Mutating a minibinder against an EsaB/YukD family protein

The target was a bacterial EsaB/YukD family protein.

Target sequence: MMDKETAIVEFEMVKKKLCVDIEVPINISADELVKSLNIAYSLGIETANPRNCFIQAENPIALLKGNRLLKDFGIHNGSILRYTK

Starting binder: SLSKKQKKELKKVLKFMKEKGVSEEVKELFIEVAELFIKQFPDSFRLFMSVIENRVKGAVEYLKKNGESGNSALNKEVKKMLEERKENLLKSQ

Predicted starting complex, target first:
Amino acid sequence: MMDKETAIVEFEMVKKKLCVDIEVPINISADELVKSLNIAYSLGIETANPRNCFIQAENPIALLKGNRLLKDFGIHNGSILRYTK
Amino acid sequence: SLSKKQKKELKKVLKFMKEKGVSEEVKELFIEVAELFIKQFPDSFRLFMSVIENRVKGAVEYLKKNGESGNSALNKEVKKMLEERKENLLKSQ
């Protein structure tokens, strides 16, 4: 049984001028996060092209992409996710 | 298929939609989209439920601020939002 630990993070969509607080599971990969947010917020990311499949993070500073878990990037309560395009 | 916990979260959003005046047709579309979403993102279901609830809240507030009332405008906006997600989910398979 998988632990469904979560974190409350800010998600800033810079060009949409929208910043929301969201609860994200931290035991998911960065790829799953990017792909799921892409669908949920209609970001328009071409996720088949890995050069476009990322989201920036702060607190800590990281580039969220690939198969590492959000937990392993250090994502926690109060982290900021930012989509700048 | 949805787990017991996922069905409970889905019912919460459906109850919220009903309270805001979302039609049965649009609620059925939401269920369809939710089932498509969980096939691709099984561990992000709670995230998706939260996002949809917030977007419905935003649609209600937007229409209220622009002087639009009645359930027809709300249902049009929610349906449009759900059809967009459905289209994106079908493309990503």

All structures and binding effects described here were predicted by computer, and none is an experimental measurement.

The first trial made the mutation Ile38→Ala in the binder's second helix, where the isoleucine had no lasting contact with the target. Predicted affinity was much higher, and this design became the parent for the next trial. Alanine made no steady contact either, so the contacts did not explain the gain. Perhaps the smaller side chain changed how the binder's helices settled together.

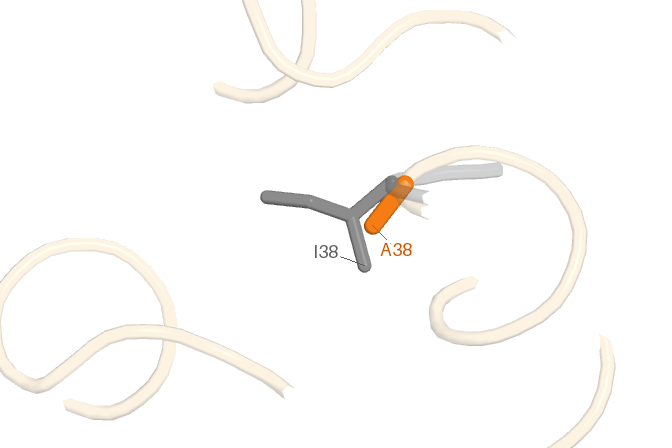
Ile38→Ala, with the old side chain gray and the new one orange; target residues, blue in these close-ups, are too distant to appear. In every panel, a dashed line is a polar contact in that particular model; the text goes by what most predictions agree on, which may be fewer bonds.

The second trial paired Phe41→Met with Asp43→Glu in a binder loop. Phe41 had packed against the target's Glu32, Lys35, Ser36 and Ile39, while Asp43 sat near the like charge of Glu32. The predicted effect was strongly negative, and the parent was kept. Glu43 found a salt bridge to target Lys4, but Met41 no longer reached Ile39. Losing aromatic cover of that hydrophobic residue may have been costly, though neither mutation was tried alone.

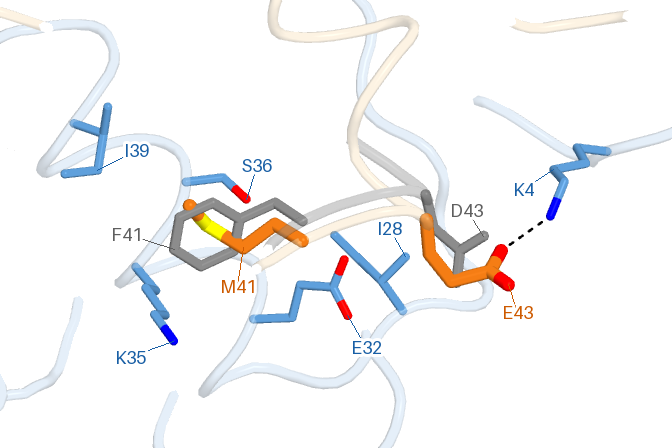
Phe41→Met and Asp43→Glu, with target Lys4, Ile28, Glu32, Lys35, Ser36 and Ile39.

Next came Arg85→Asn in the binder's fourth helix. The arginine had rested on target Ile39 and hydrogen-bonded to the backbone of Ala40. The modelled interaction got stronger, and the mutation was carried forward. Asn85 bonded to the backbone of both Ile39 and Ala40, and binder Arg46 and Leu47 gained packing elsewhere. A shorter, uncharged side chain probably fitted more easily against this end of the target helix.

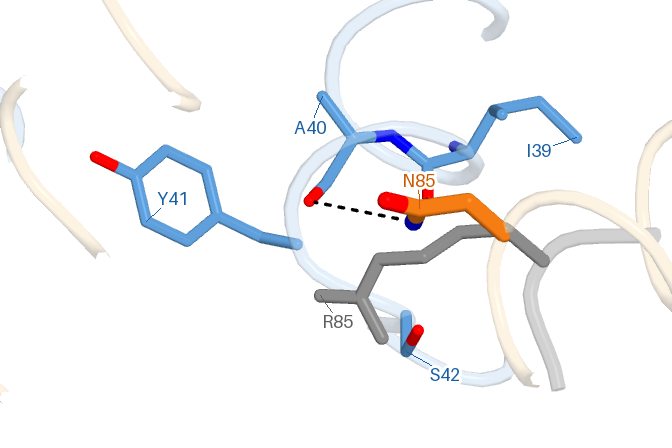
Arg85→Asn, with target Ile39, Ala40, Tyr41 and Ser42.

The fourth trial, Phe37→Tyr, added a hydroxyl to a ring in the binder's second helix that lay against target Ser36 and Ile39. This was computed to be highly unfavorable, and it was dropped. Tyrosine kept that packing and added a hydrogen bond to Ser36, while binder Phe41 lost touch with the same serine. One bond may not have repaid the cost of drawing a polar group out of water.

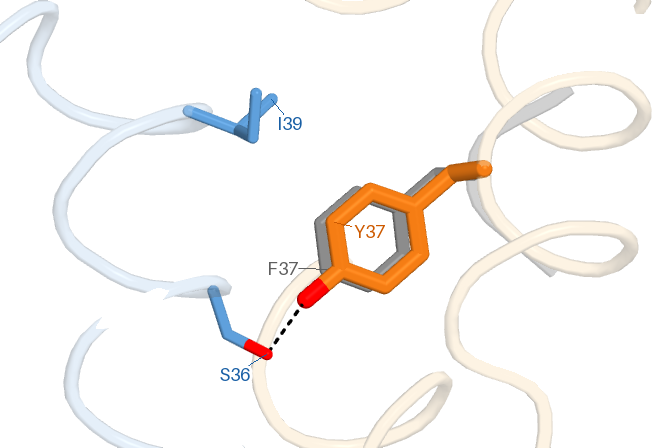
Phe37→Tyr, with target Ser36 and Ile39.

In the binder's third helix, Arg55→Tyr replaced a residue that bonded to the backbone of target Ala40 and packed on Tyr41. Predicted affinity was about the same, so the parent stayed. Tyr55 had no steady target contact, but binder Asn88 picked up interactions with Ile39 and Ser42. The arginine's contacts therefore seemed dispensable, or at least replaceable.

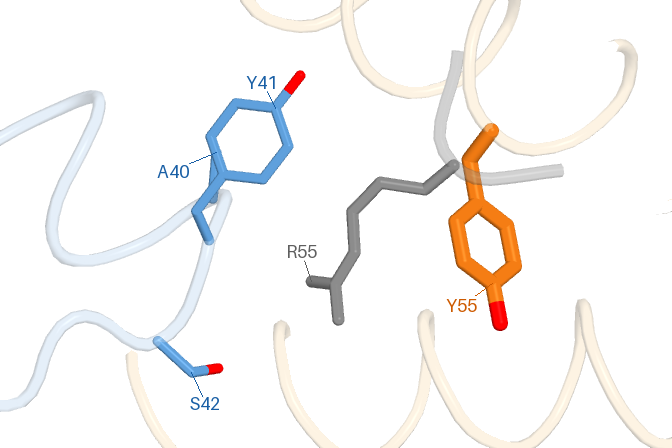
Arg55→Tyr, with target Ala40, Tyr41 and Ser42.

The sixth trial combined Ser44→Ala in the binder's loop with Asn54→Val in its third helix. The serine had hydrogen-bonded to target Glu32, and the asparagine to the backbone of Asp21. The predicted effect was positive, and both mutations entered the parent. Ala44 only grazed the target's Pro25, Ile28 and Ser36, while Val54 packed on Val20 and binder Val51 gained contact with Ile22. Nonpolar packing along this target strand plausibly outweighed the lost bonds, but the credit could not be divided between the mutations.

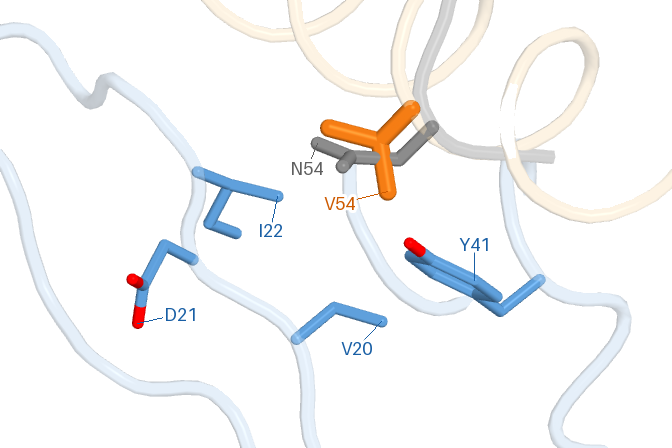
Asn54→Val, with target Val20, Asp21, Ile22 and Tyr41.

Phe48→His and Arg55→Met then altered the third helix together. Phe48 had covered target Ala40, and Arg55 had bonded to that residue's backbone and leaned on Tyr41. The modelled interaction got much weaker, and neither was retained. Met55 still met Tyr41, but His48 made no steady contact. Since Arg55 had been replaced before with little effect, the likelier cause was the more polar histidine leaving Ala40 uncovered, though that remained an inference.

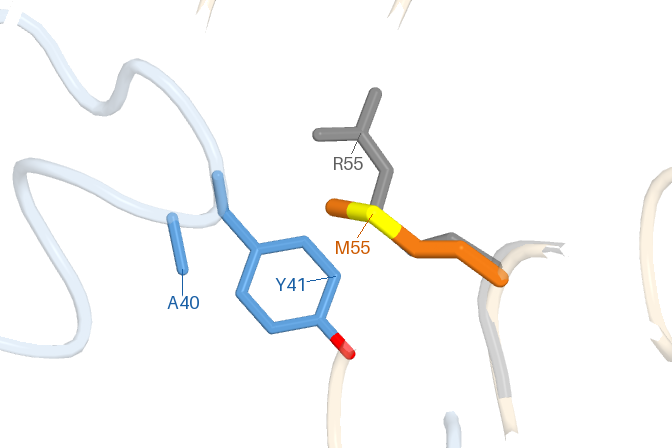
Arg55→Met, with target Ala40 and Tyr41.

The eighth trial, Asn85→Leu, removed the binder amide that bonded to the backbone of target Ile39 and Ala40. The change was computed to be roughly neutral, and asparagine stayed. Leucine packed on Ala40, and binder Glu84 regained a hydrogen bond to Ser42. This suggested that the earlier gain here owed more to replacing the long, charged arginine than to asparagine's particular bonds.

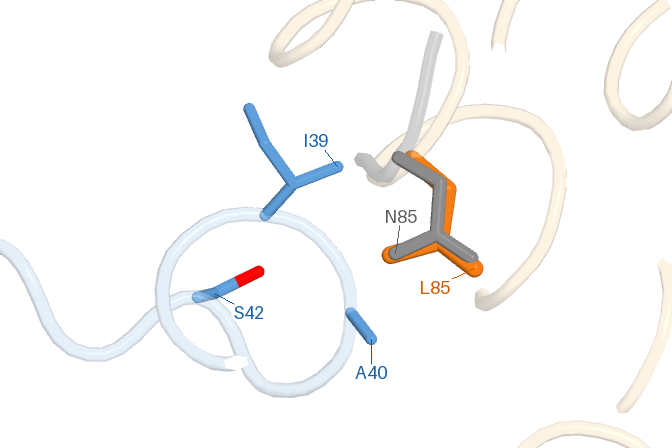
Asn85→Leu, with target Ile39, Ala40 and Ser42.

Phe37→Ile returned to the binder ring lying on target Ser36 and Ile39. Predicted affinity hardly moved, and the parent was unchanged. Isoleucine made no steady target contact, but binder Phe48 now packed on both of those residues. A smaller nonpolar side chain was apparently tolerable, perhaps because another ring could take over the surface.

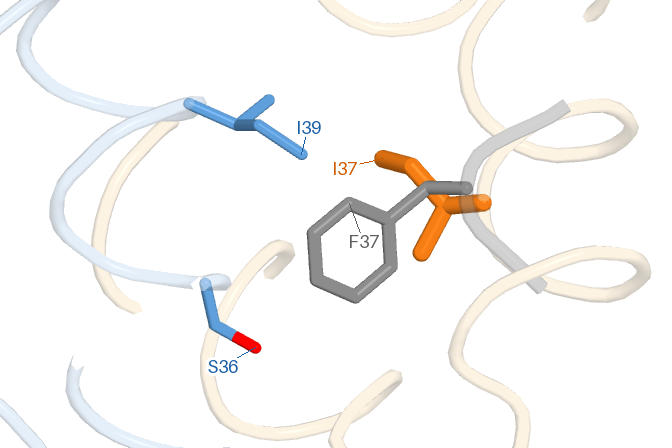
Phe37→Ile, with target Ser36 and Ile39.

The tenth trial, Phe37→Glu, put a negative charge in place of that same packing against Ser36 and Ile39. Predicted affinity was far lower, so phenylalanine remained. Glutamate hydrogen-bonded to Ser36 but gave up the packing. Both polar replacements had thus bonded to the serine and fared badly, whereas isoleucine had not, which pointed to a preference for nonpolar chemistry here.

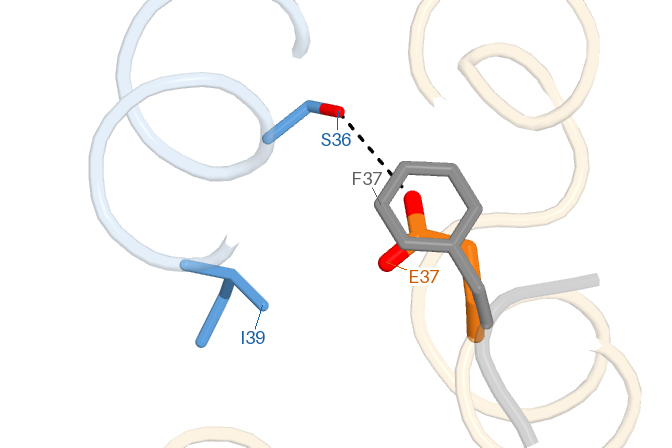
Phe37→Glu, with target Ser36 and Ile39.

Ala44→Val and Glu84→Arg came next. Binder Ala44 had only brushed target Pro25, Ile28 and Ser36, and Glu84 had scarcely reached Ser42. The pair was computed to be very unfavorable and was set aside. Val44 packed on Ile28 and Ser36, and Arg84 on Ser42, but binder Arg46, Leu47 and Ser50 lost contacts with target Glu23 or Leu37. The added bulk may have nudged the third helix out of place, although either mutation, including the charge reversal, could have been responsible.

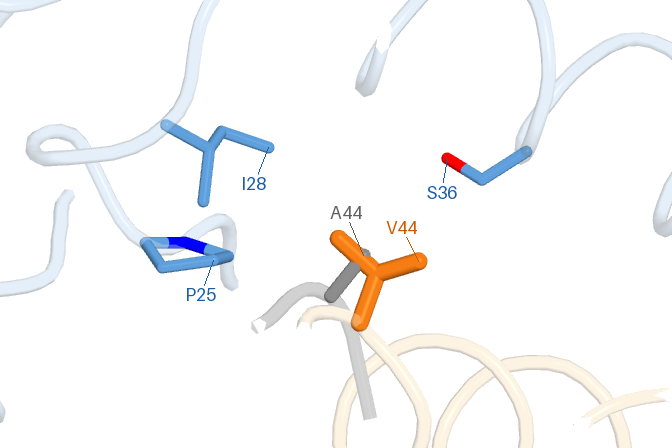
Ala44→Val, with target Pro25, Ile28 and Ser36.

The twelfth trial joined Leu47→Ala to Leu89→Phe. Leu47, in the binder's third helix, had nestled against target Val24, Ser36 and Leu37, and Leu89, in the fourth, had touched Ile39. The predicted effect was large and negative, leaving the parent in place. Phe89 still packed on Ile39, whereas Ala47 lay against Ile28 and Glu32 in a shifted pose. Alanine was probably too small to fill the space between the target's strand and helix, though a cost from phenylalanine could not be excluded.

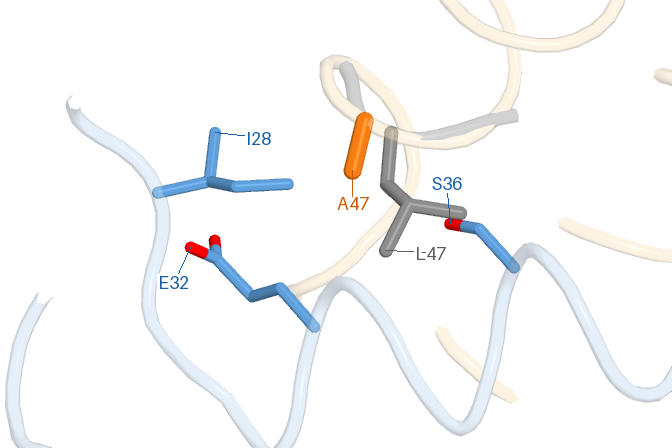
Leu47→Ala, with the old binder laid onto the new pose beside target Ile28, Glu32 and Ser36.

Asn88→Tyr changed a residue in the binder's fourth helix that packed on target Ile39 and bonded to its backbone and to Ser42. The modelled interaction was about as strong as before, and the mutation was not adopted. Tyrosine spread over the target's Asn38, Ile39, Ser42 and Gly44, bonding to the backbone of the last two. There seemed to be room for a ring, with the new contacts merely standing in for the old.

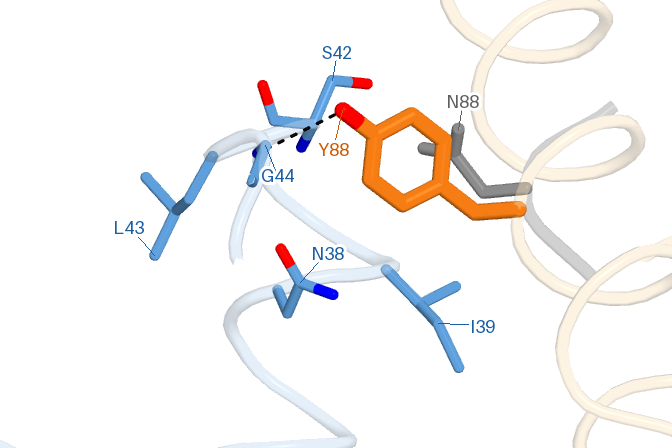
Asn88→Tyr, with target Asn38, Ile39, Ser42, Leu43 and Gly44.

The fourteenth trial made Val51→Gln and Arg55→Val in the third helix. Val51 had sat among target Ile22, Ala40 and Tyr41, with Arg55 bonding to the Ala40 backbone and packing on Tyr41. Predicted affinity was much lower, and both were discarded. Val55 kept only the Tyr41 contact, Gln51 lost Ile22, and binder Ser50 let go of Glu23. A polar amide in this hydrophobic patch was a plausible cause, but it was not tested alone.

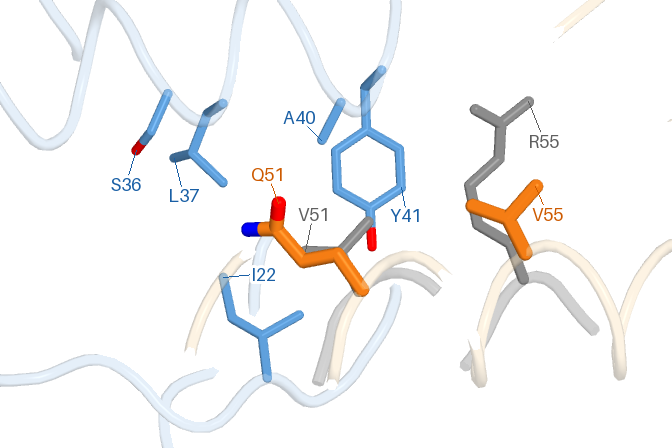
Val51→Gln and Arg55→Val, with target Ile22, Ser36, Leu37, Ala40 and Tyr41.

Arg55→Asn was then paired with Asn88→Thr. Binder Arg55 had engaged the target's Ala40 backbone and Tyr41, while Asn88 had engaged Ile39 and Ser42. This was computed to be unfavorable, and the parent stood. Asn55 packed on and bonded to Tyr41, and Thr88 packed on Asn38 and Ile39 without hydrogen bonds. Each position had tolerated tyrosine separately, so giving up backbone bonds at both at once may have been the problem.

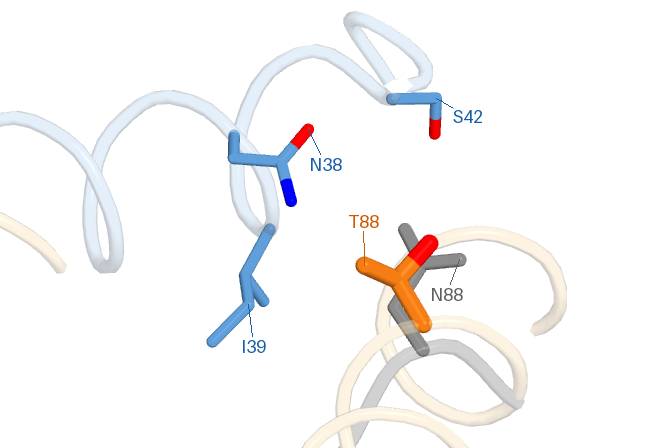
Asn88→Thr, with target Asn38, Ile39 and Ser42.

The sixteenth trial, Leu89→Ile, reshaped a fourth-helix side chain resting on target Ile39. The predicted effect was negligible, and leucine was kept. Isoleucine made the same contact, suggesting that the exact branching mattered little here.

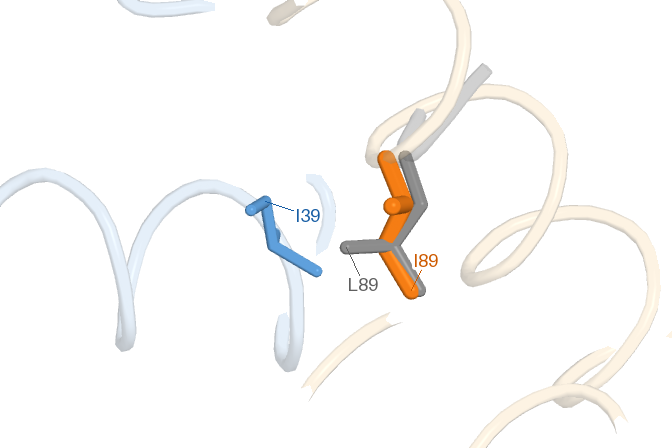
Leu89→Ile, with target Ile39.

The best design overall carried Ile38→Ala, Ser44→Ala, Asn54→Val and Arg85→Asn. Its predicted affinity was far higher than that of the starting binder, and its interface was modelled with confidence.

Final binder: SLSKKQKKELKKVLKFMKEKGVSEEVKELFIEVAELFAKQFPDAFRLFMSVIEVRVKGAVEYLKKNGESGNSALNKEVKKMLEENKENLLKSQ

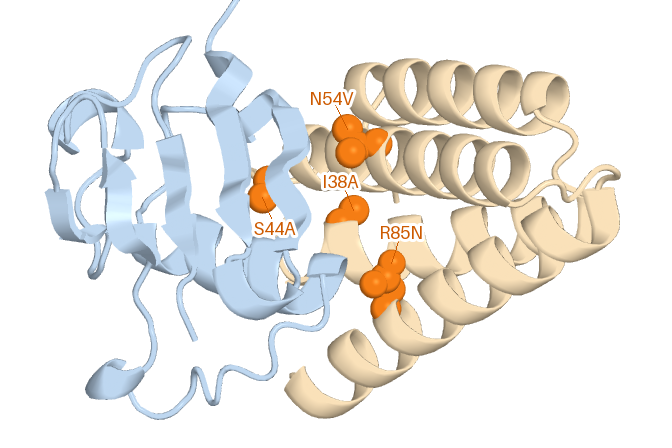
The final complex, with the target pale blue, the binder pale orange and the side chains that differ from the start as orange spheres.

Taken together, the predictions favored nonpolar cover for the target helix from Ser36 to Tyr41 and the neighboring strand bearing Val20, Ile22 and Val24. On the binder, that meant Phe41 against Ile39, Leu47 against Val24 and Leu37, Phe48 over Ala40, Val51 among Ile22, Ala40 and Tyr41, and Val54 on Val20, although each was changed only alongside another mutation. Position 37 accepted phenylalanine or isoleucine, and position 89 leucine or isoleucine. Binder Arg46 supplied a salt bridge to target Glu23, whose importance went untested.

The models also favored alanine at binder position 38, away from the interface, and an uncharged residue shorter than arginine at 85. Positions 55 and 88 each tolerated tyrosine, and the best design had a small alanine at 44. The predictions argued most directly against polar or charged groups at 37 and, less certainly, against polar residues at 48 and 51, a smaller one at 47, or more bulk at 44. An added hydrogen bond or salt bridge was not, by itself, a reason to expect tighter binding.